# Designing a minibinder against the loops of an Azospirillum rhodanese domain-containing protein

The site on this rhodanese domain-containing protein from Azospirillum was made of loops. Small residues, prolines and leucines lay beside polar side chains and exposed backbone, so a helical binder had to cover an irregular nonpolar surface while supplying partners for the polar groups it shielded from water.

Target sequence: MSDYRSPTPDGIAGGETVDTPAVQSLLSQGRVIPIFVQRLERSTLPGAPWLQSKPYRQIPGSVWLPNVGMGAPDDATLAWFEAQLQRLTAGDRTRDLLFYCLSDCWLSWNAAKRALLLGYARVHWYPTGIDGWMEAGLPTEEAHPPPPPPPGPARNPSAP

Starting 64-residue binder: QKFTKEEILEIARQIARQAEEDNPDVTPEEAYRYATNQLYRNGLIPEKDVEEFYKELFKKYANQ

Every structure and outcome described here came from computation, and none was measured in a laboratory.

The binder's first helix ran along the target's Glu41–Ser53 stretch, while its second reached target Pro49, Gln52–Pro55, Glu142 and His144. All mutations were in the binder, and each mutant was built from and compared with the current lead, initially the starting design.

## Arg41→Phe

Binder Arg41, on helix 2, formed a salt bridge with target Glu142 and a hydrogen bond with His144. Replacing it with phenylalanine left predicted affinity about the same, and the lead was kept. The ring found no stable partner, suggesting that the lost polar interactions had contributed little.

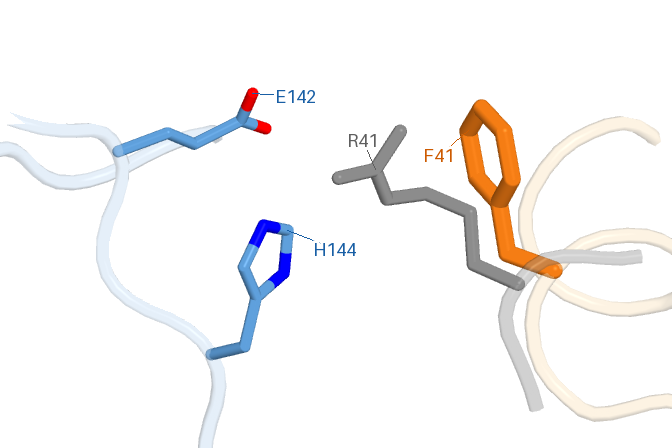
Arg41→Phe beside target Glu142 and His144, with the old side chain gray, the new one orange and target residues blue. In every panel, a dashed line is a polar contact in that particular model; the text goes by what most predictions agree on, which may be fewer bonds.

## Gln14→Glu

On helix 1, binder Gln14 hydrogen-bonded to target Ser43 and Thr44 and rested against Leu51. With glutamate there, predicted affinity decreased sharply. The contacts did not explain this: they persisted, and additions included a bond to the target's Thr44 backbone. Partly burying a charge may have cost more than those bonds returned.

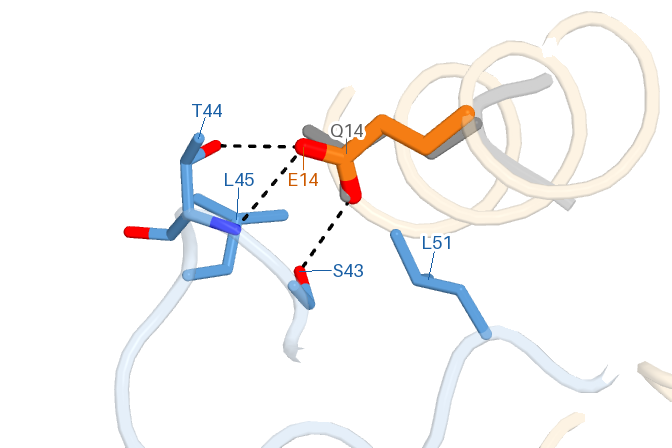
Gln14→Glu with target Ser43, Thr44, Leu45 and Leu51.

## Thr36→Ser

Binder Thr36, on helix 2, had no consistent contact with the target. Serine increased predicted affinity, and this mutant became the current lead. Ser36 made no lasting contact either, so any benefit was presumably indirect, perhaps through how the binder's helices settled together.

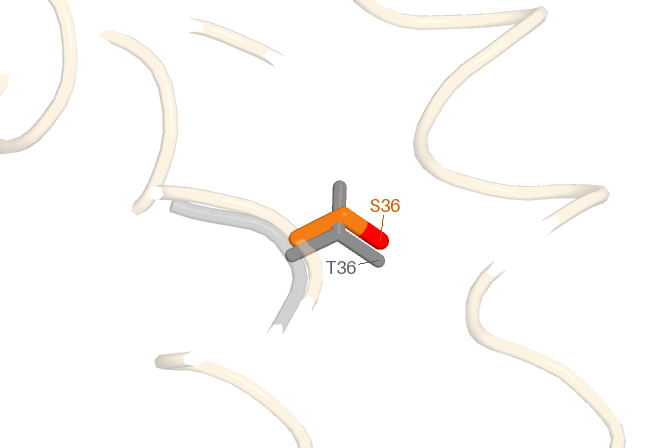
Thr36→Ser, with no target residue near enough to be drawn.

## Ala19→Val

Binder Ala19, on helix 1, sat against target Ser53. The change to valine brought a large decrease in predicted affinity. Val19 still touched Ser53, but its branched side chain may have crowded a close approach, and valine also favors helices less than alanine does.

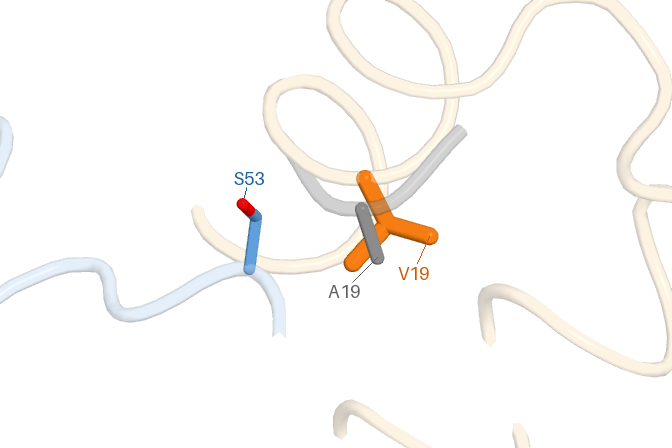
Ala19→Val next to target Ser53.

## Ile15→Val

Binder Ile15 made a nonpolar contact from helix 1 to target Leu51. Predicted affinity fell steeply when it was shortened to valine. The contact survived, although losing one carbon may have loosened the packing around Leu51 in this particular lead.

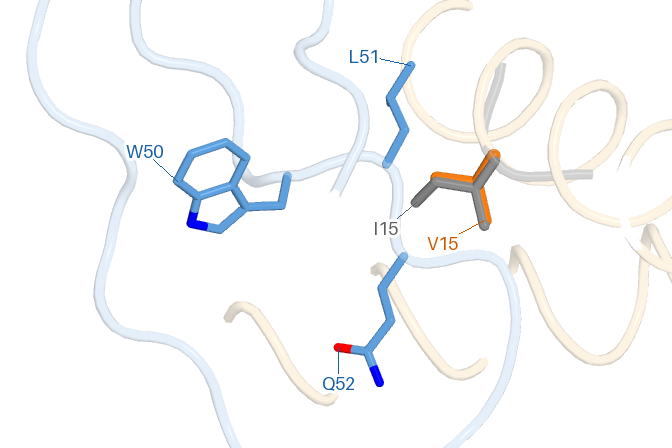
Ile15→Val near target Trp50, Leu51 and Gln52.

## Leu44→His

From the loop after helix 2, binder Leu44 touched target Pro49. Histidine caused a major decrease in predicted affinity. The complex could no longer be modelled reliably, so the cause was uncertain; a polar ring may have disturbed nonpolar packing near the proline or within the binder.

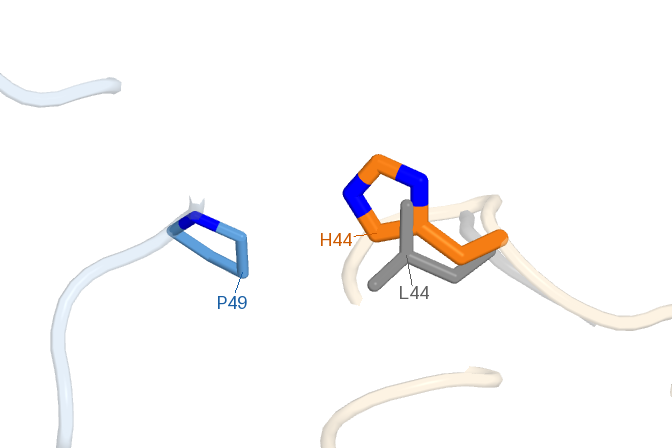
Leu44→His beside target Pro49.

## Arg41→Glu

In the current lead, binder Arg41 hydrogen-bonded to target His144. Reversing its charge with glutamate made no appreciable difference to predicted affinity, and the lead stood. The new side chain only grazed His144. Like the phenylalanine result, this suggested a peripheral position.

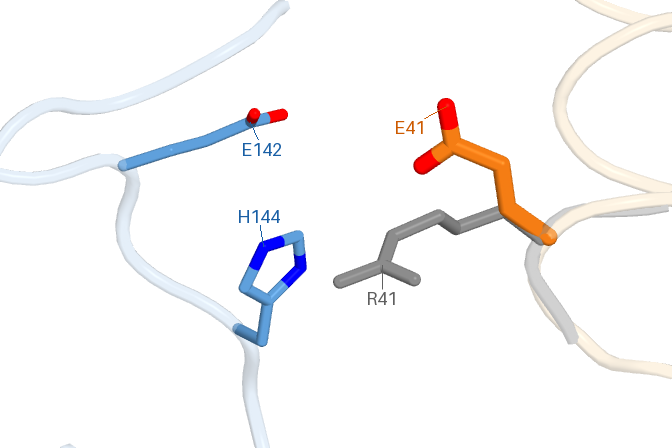
Arg41→Glu with target Glu142 and His144.

## Phe3→Trp + Ile15→Val + Leu44→Gly

These binder residues all made nonpolar contacts with the target: Phe3, in the N-terminal loop, with Gly47 and Ala48, Ile15 with Leu51, and Leu44 with Pro49. Together the mutations decreased predicted affinity greatly. No dependable binding arrangement emerged. Val15 alone had already been costly in this lead, so the effects of tryptophan and glycine remained unknown.

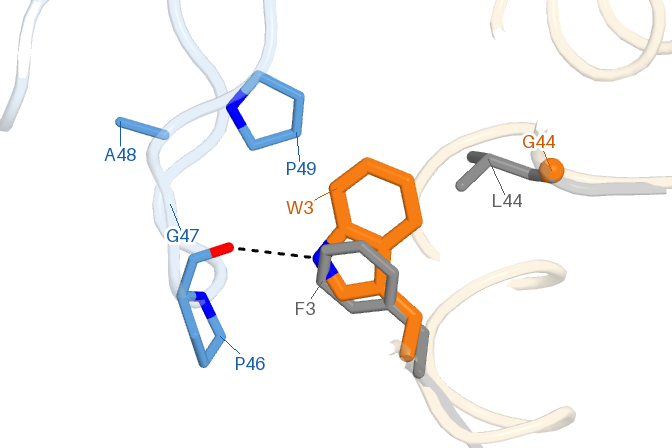
Phe3→Trp and Leu44→Gly around target Pro46, Gly47, Ala48 and Pro49.

## Ala19→His

Here binder Ala19, the methyl group against target Ser53, became histidine. Predicted affinity dropped substantially. His19 hydrogen-bonded to the Ser53 backbone, but binder Tyr34 lost its packing against target Gln52 and Lys54. As with valine, extra bulk probably disturbed a tight fit, which a new hydrogen bond did not repay.

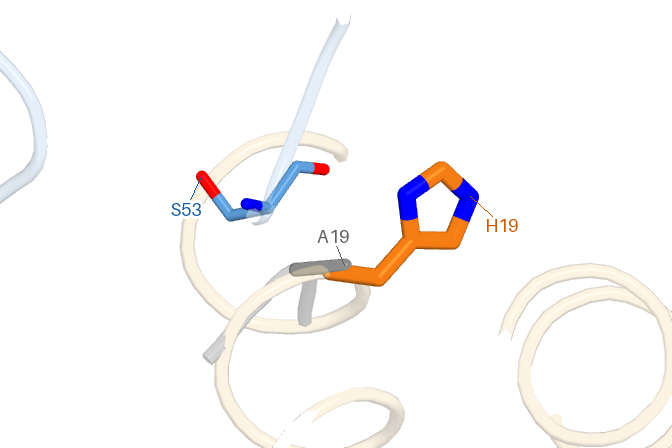
Ala19→His next to target Ser53.

## Phe3→Leu

Binder Phe3 lay over target Gly47 and Ala48. A large decrease in predicted affinity followed its replacement by leucine. The binder's placement became uncertain, leaving no contacts to interpret. A flat ring may have covered these small residues better than a branched side chain could.

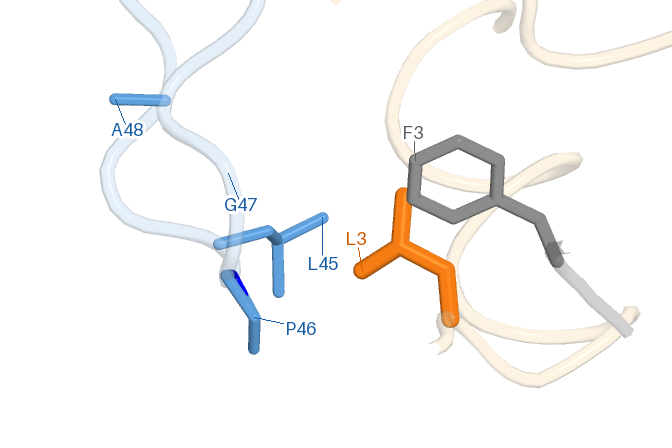
Phe3→Leu near target Leu45, Pro46, Gly47 and Ala48.

## Asp22→Asn + Tyr34→Gln + Arg41→Thr

Binder Asp22, on helix 1, hydrogen-bonded to target Ser53, and Arg41 to target His144. Binder Tyr34, on helix 2, lay along target Gln52–Lys54 and bonded to the backbone of Gln52 and Lys54. The combination decreased predicted affinity.

Asn22 and Gln34 merely brushed Ser53, and Thr41 had no steady partner. Binder Gln18 also lost Ser53, although binder Ile15 gained it and Gln38 reached target Gln52. Given the tolerance at position 41, the weakened hold around Ser53 was the likelier cause, but positions 22 and 34 could not be separated.

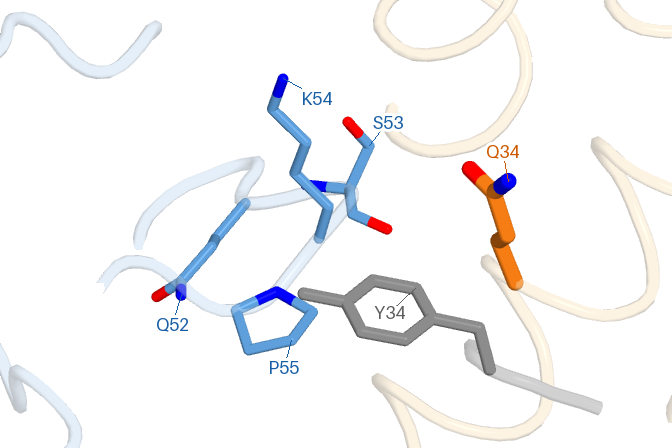
Tyr34→Gln along target Gln52, Ser53, Lys54 and Pro55.

## Gln14→Leu + Ala19→Thr + Gln38→Thr

Binder Gln14 engaged target Ser43, Thr44 and Leu51, Ala19 met target Ser53, and Gln38 on helix 2 just reached target Gln52. For this mutant, predicted affinity was far lower. Modelling gave no trustworthy complex. Leucine could not supply glutamine's hydrogen bonds, and threonine added branching at position 19; either could have contributed.

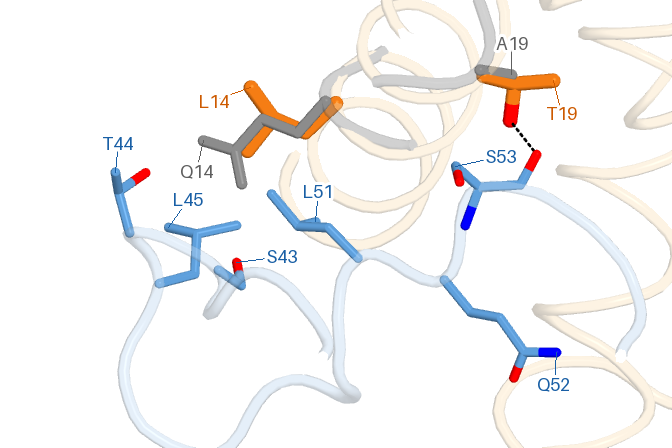
Gln14→Leu and Ala19→Thr with target Ser43–Leu45 and Leu51–Ser53.

## Ile11→Tyr + Tyr34→Trp + Tyr61→Phe

Binder Ile11, on helix 1, touched target Ala48 and Pro49, while Tyr34 packed and hydrogen-bonded along target Gln52–Lys54. Binder Tyr61, on helix 3, had no regular target contact. Predicted affinity increased, and all three mutations were carried into the new lead.

Tyr11 kept isoleucine's partners, added target Ser43 and Leu51, and hydrogen-bonded to the Trp50 backbone. Trp34 spanned target Gln52–Pro55, bonding to the backbone of Gln52 and Ser53, while Phe61 stayed off the interface. Elsewhere, binder Phe3 gained target Leu45, binder Gln14 bonded to the target's Thr44 backbone, and binder Leu44 left target Pro49. Large rings bearing a polar group plausibly suited these loops by covering surface and satisfying backbone at once, though no mutation was tested alone.

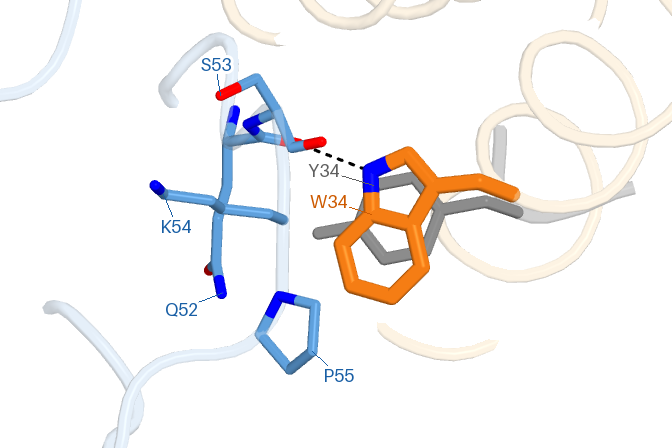
Tyr34→Trp along target Gln52, Ser53, Lys54 and Pro55.

## Phe3→Ala

Binder Phe3 now covered target Leu45, Gly47 and Ala48. Trimming it to alanine lowered predicted affinity. Ala3 made no persistent contact, binder Tyr11 traded target Ala48 for Leu45, and binder Asn42 lost target Pro49. The ring thus appeared to help seat this end of the loop. The penalty was milder than leucine's, but the leads differed.

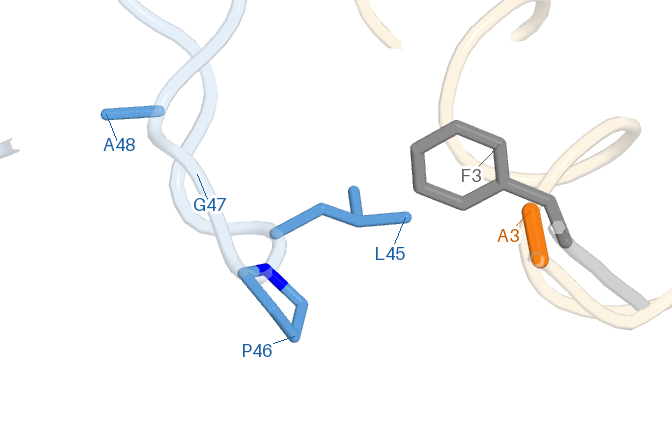
Phe3→Ala near target Leu45, Pro46, Gly47 and Ala48.

## Tyr11→Met + Ala19→Pro + Asn42→Asp

Binder Tyr11 contacted target Ser43 and Ala48–Leu51, Ala19 faced target Ser53, and Asn42 on helix 2 touched target Pro49. The result was a severe decrease in predicted affinity. With no reliable structure, several causes stayed possible: methionine lacked the ring and hydroxyl, proline could have distorted helix 1, and aspartate put charge beside a nonpolar residue.

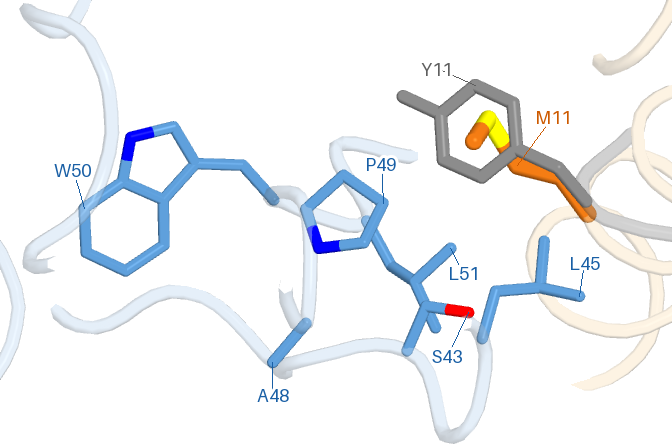
Tyr11→Met with target Ser43, Leu45 and Ala48–Leu51.

## Arg41→Lys

In this lead, binder Arg41 formed a salt bridge with target Glu142. Predicted affinity held roughly steady with lysine, which was not adopted. Lys41 preserved the bridge, although the earlier phenylalanine and glutamate mutants implied that positive charge was dispensable here.

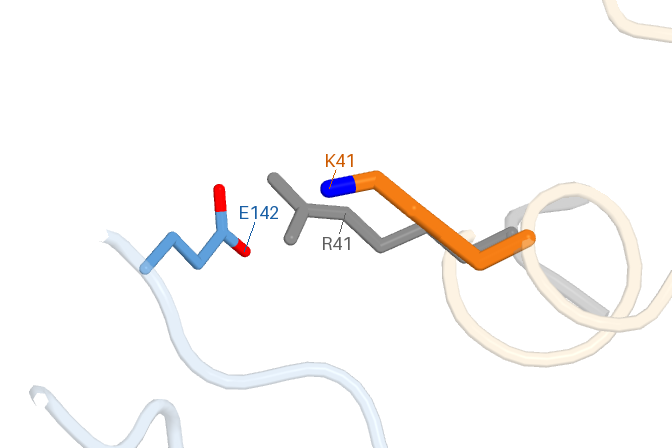
Arg41→Lys beside target Glu142.

## Ile15→Val with Tyr11 and Trp34 present

Binder Ile15, still against target Leu51, was again changed to valine. Predicted affinity was essentially unchanged, and the lead retained isoleucine. Val15 kept its contact and binder Gln18 also reached Leu51, while binder Glu10 replaced Phe3 and Glu7 against target Leu45. The extra coverage of Leu51 by binder Tyr11 may have cushioned a mutation that had been very costly before.

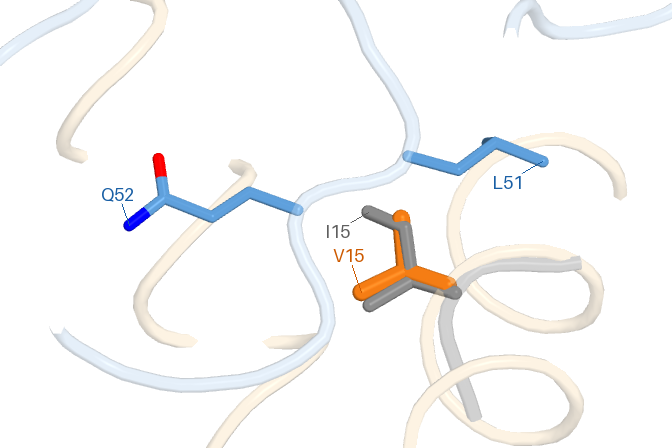
Ile15→Val near target Leu51 and Gln52.

## Glu7→Lys + Asp22→Tyr + Asn42→Ser

Binder Glu7, on helix 1, leaned against target Leu45, Asp22 hydrogen-bonded to target Ser53, and Asn42 touched target Pro49. Changing all three produced a steep decrease in predicted affinity. The modelled complex was too uncertain to read. A bulky tyrosine near Ser53 was one suspect, but the charge reversal and the shorter serine could also have mattered.

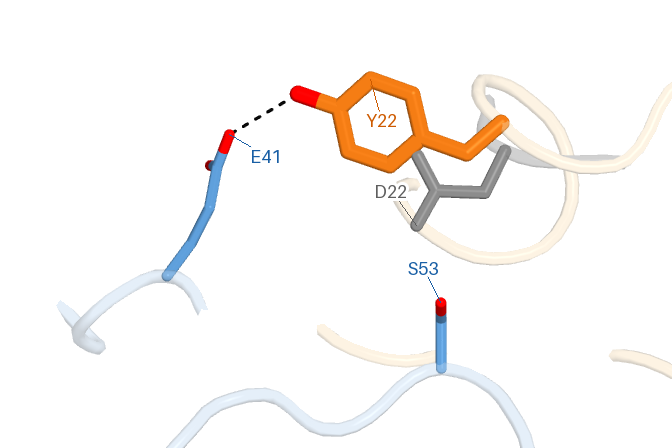
Asp22→Tyr with target Glu41 and Ser53.

## What the predictions favor at this site

The best design carried Ile11→Tyr + Tyr34→Trp + Thr36→Ser + Tyr61→Phe. Its predicted affinity was far above that of the start, and its interface was modelled with confidence.

Final sequence: QKFTKEEILEYARQIARQAEEDNPDVTPEEAYRWASNQLYRNGLIPEKDVEEFYKELFKKFANQ

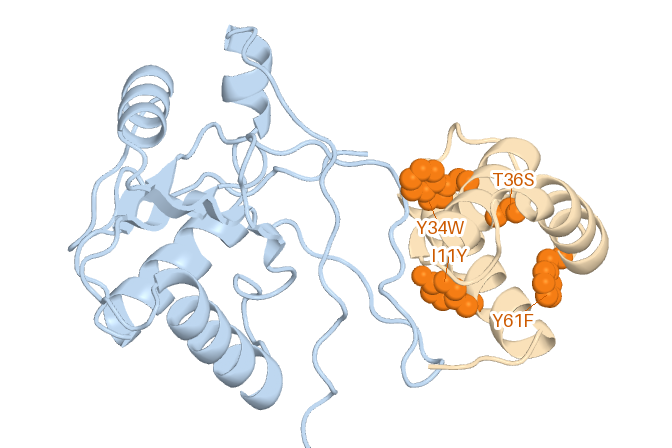
The final complex, with the target pale blue, the binder pale orange and side chains that differ from the start as orange spheres.

The predictions favored aromatic coverage of the target's Ser43–Pro55 loop: binder Phe3 over Leu45, Gly47 and Ala48, Tyr11 across Ala48–Leu51, and Trp34 along Gln52–Pro55. The last two also hydrogen-bonded to backbone, though their support came from a joint change with Phe61. Away from the interface, serine was preferred to threonine at binder position 36.

Between the rings, the predictions favored neutral glutamine at binder position 14 for target Ser43 and Thr44, and isoleucine at 15 for target Leu51, with valine tolerated only in the later lead. Target Ser53 was best met by a small alanine at binder position 19, with Asp22 as a hydrogen-bond partner, although Asp22 was never changed alone. Binder position 41 accepted positive, negative and aromatic side chains.

The changes to avoid in the binder, by these predictions, were negative charge at 14, anything larger than alanine at 19, leucine or alanine at 3, and histidine in place of Leu44.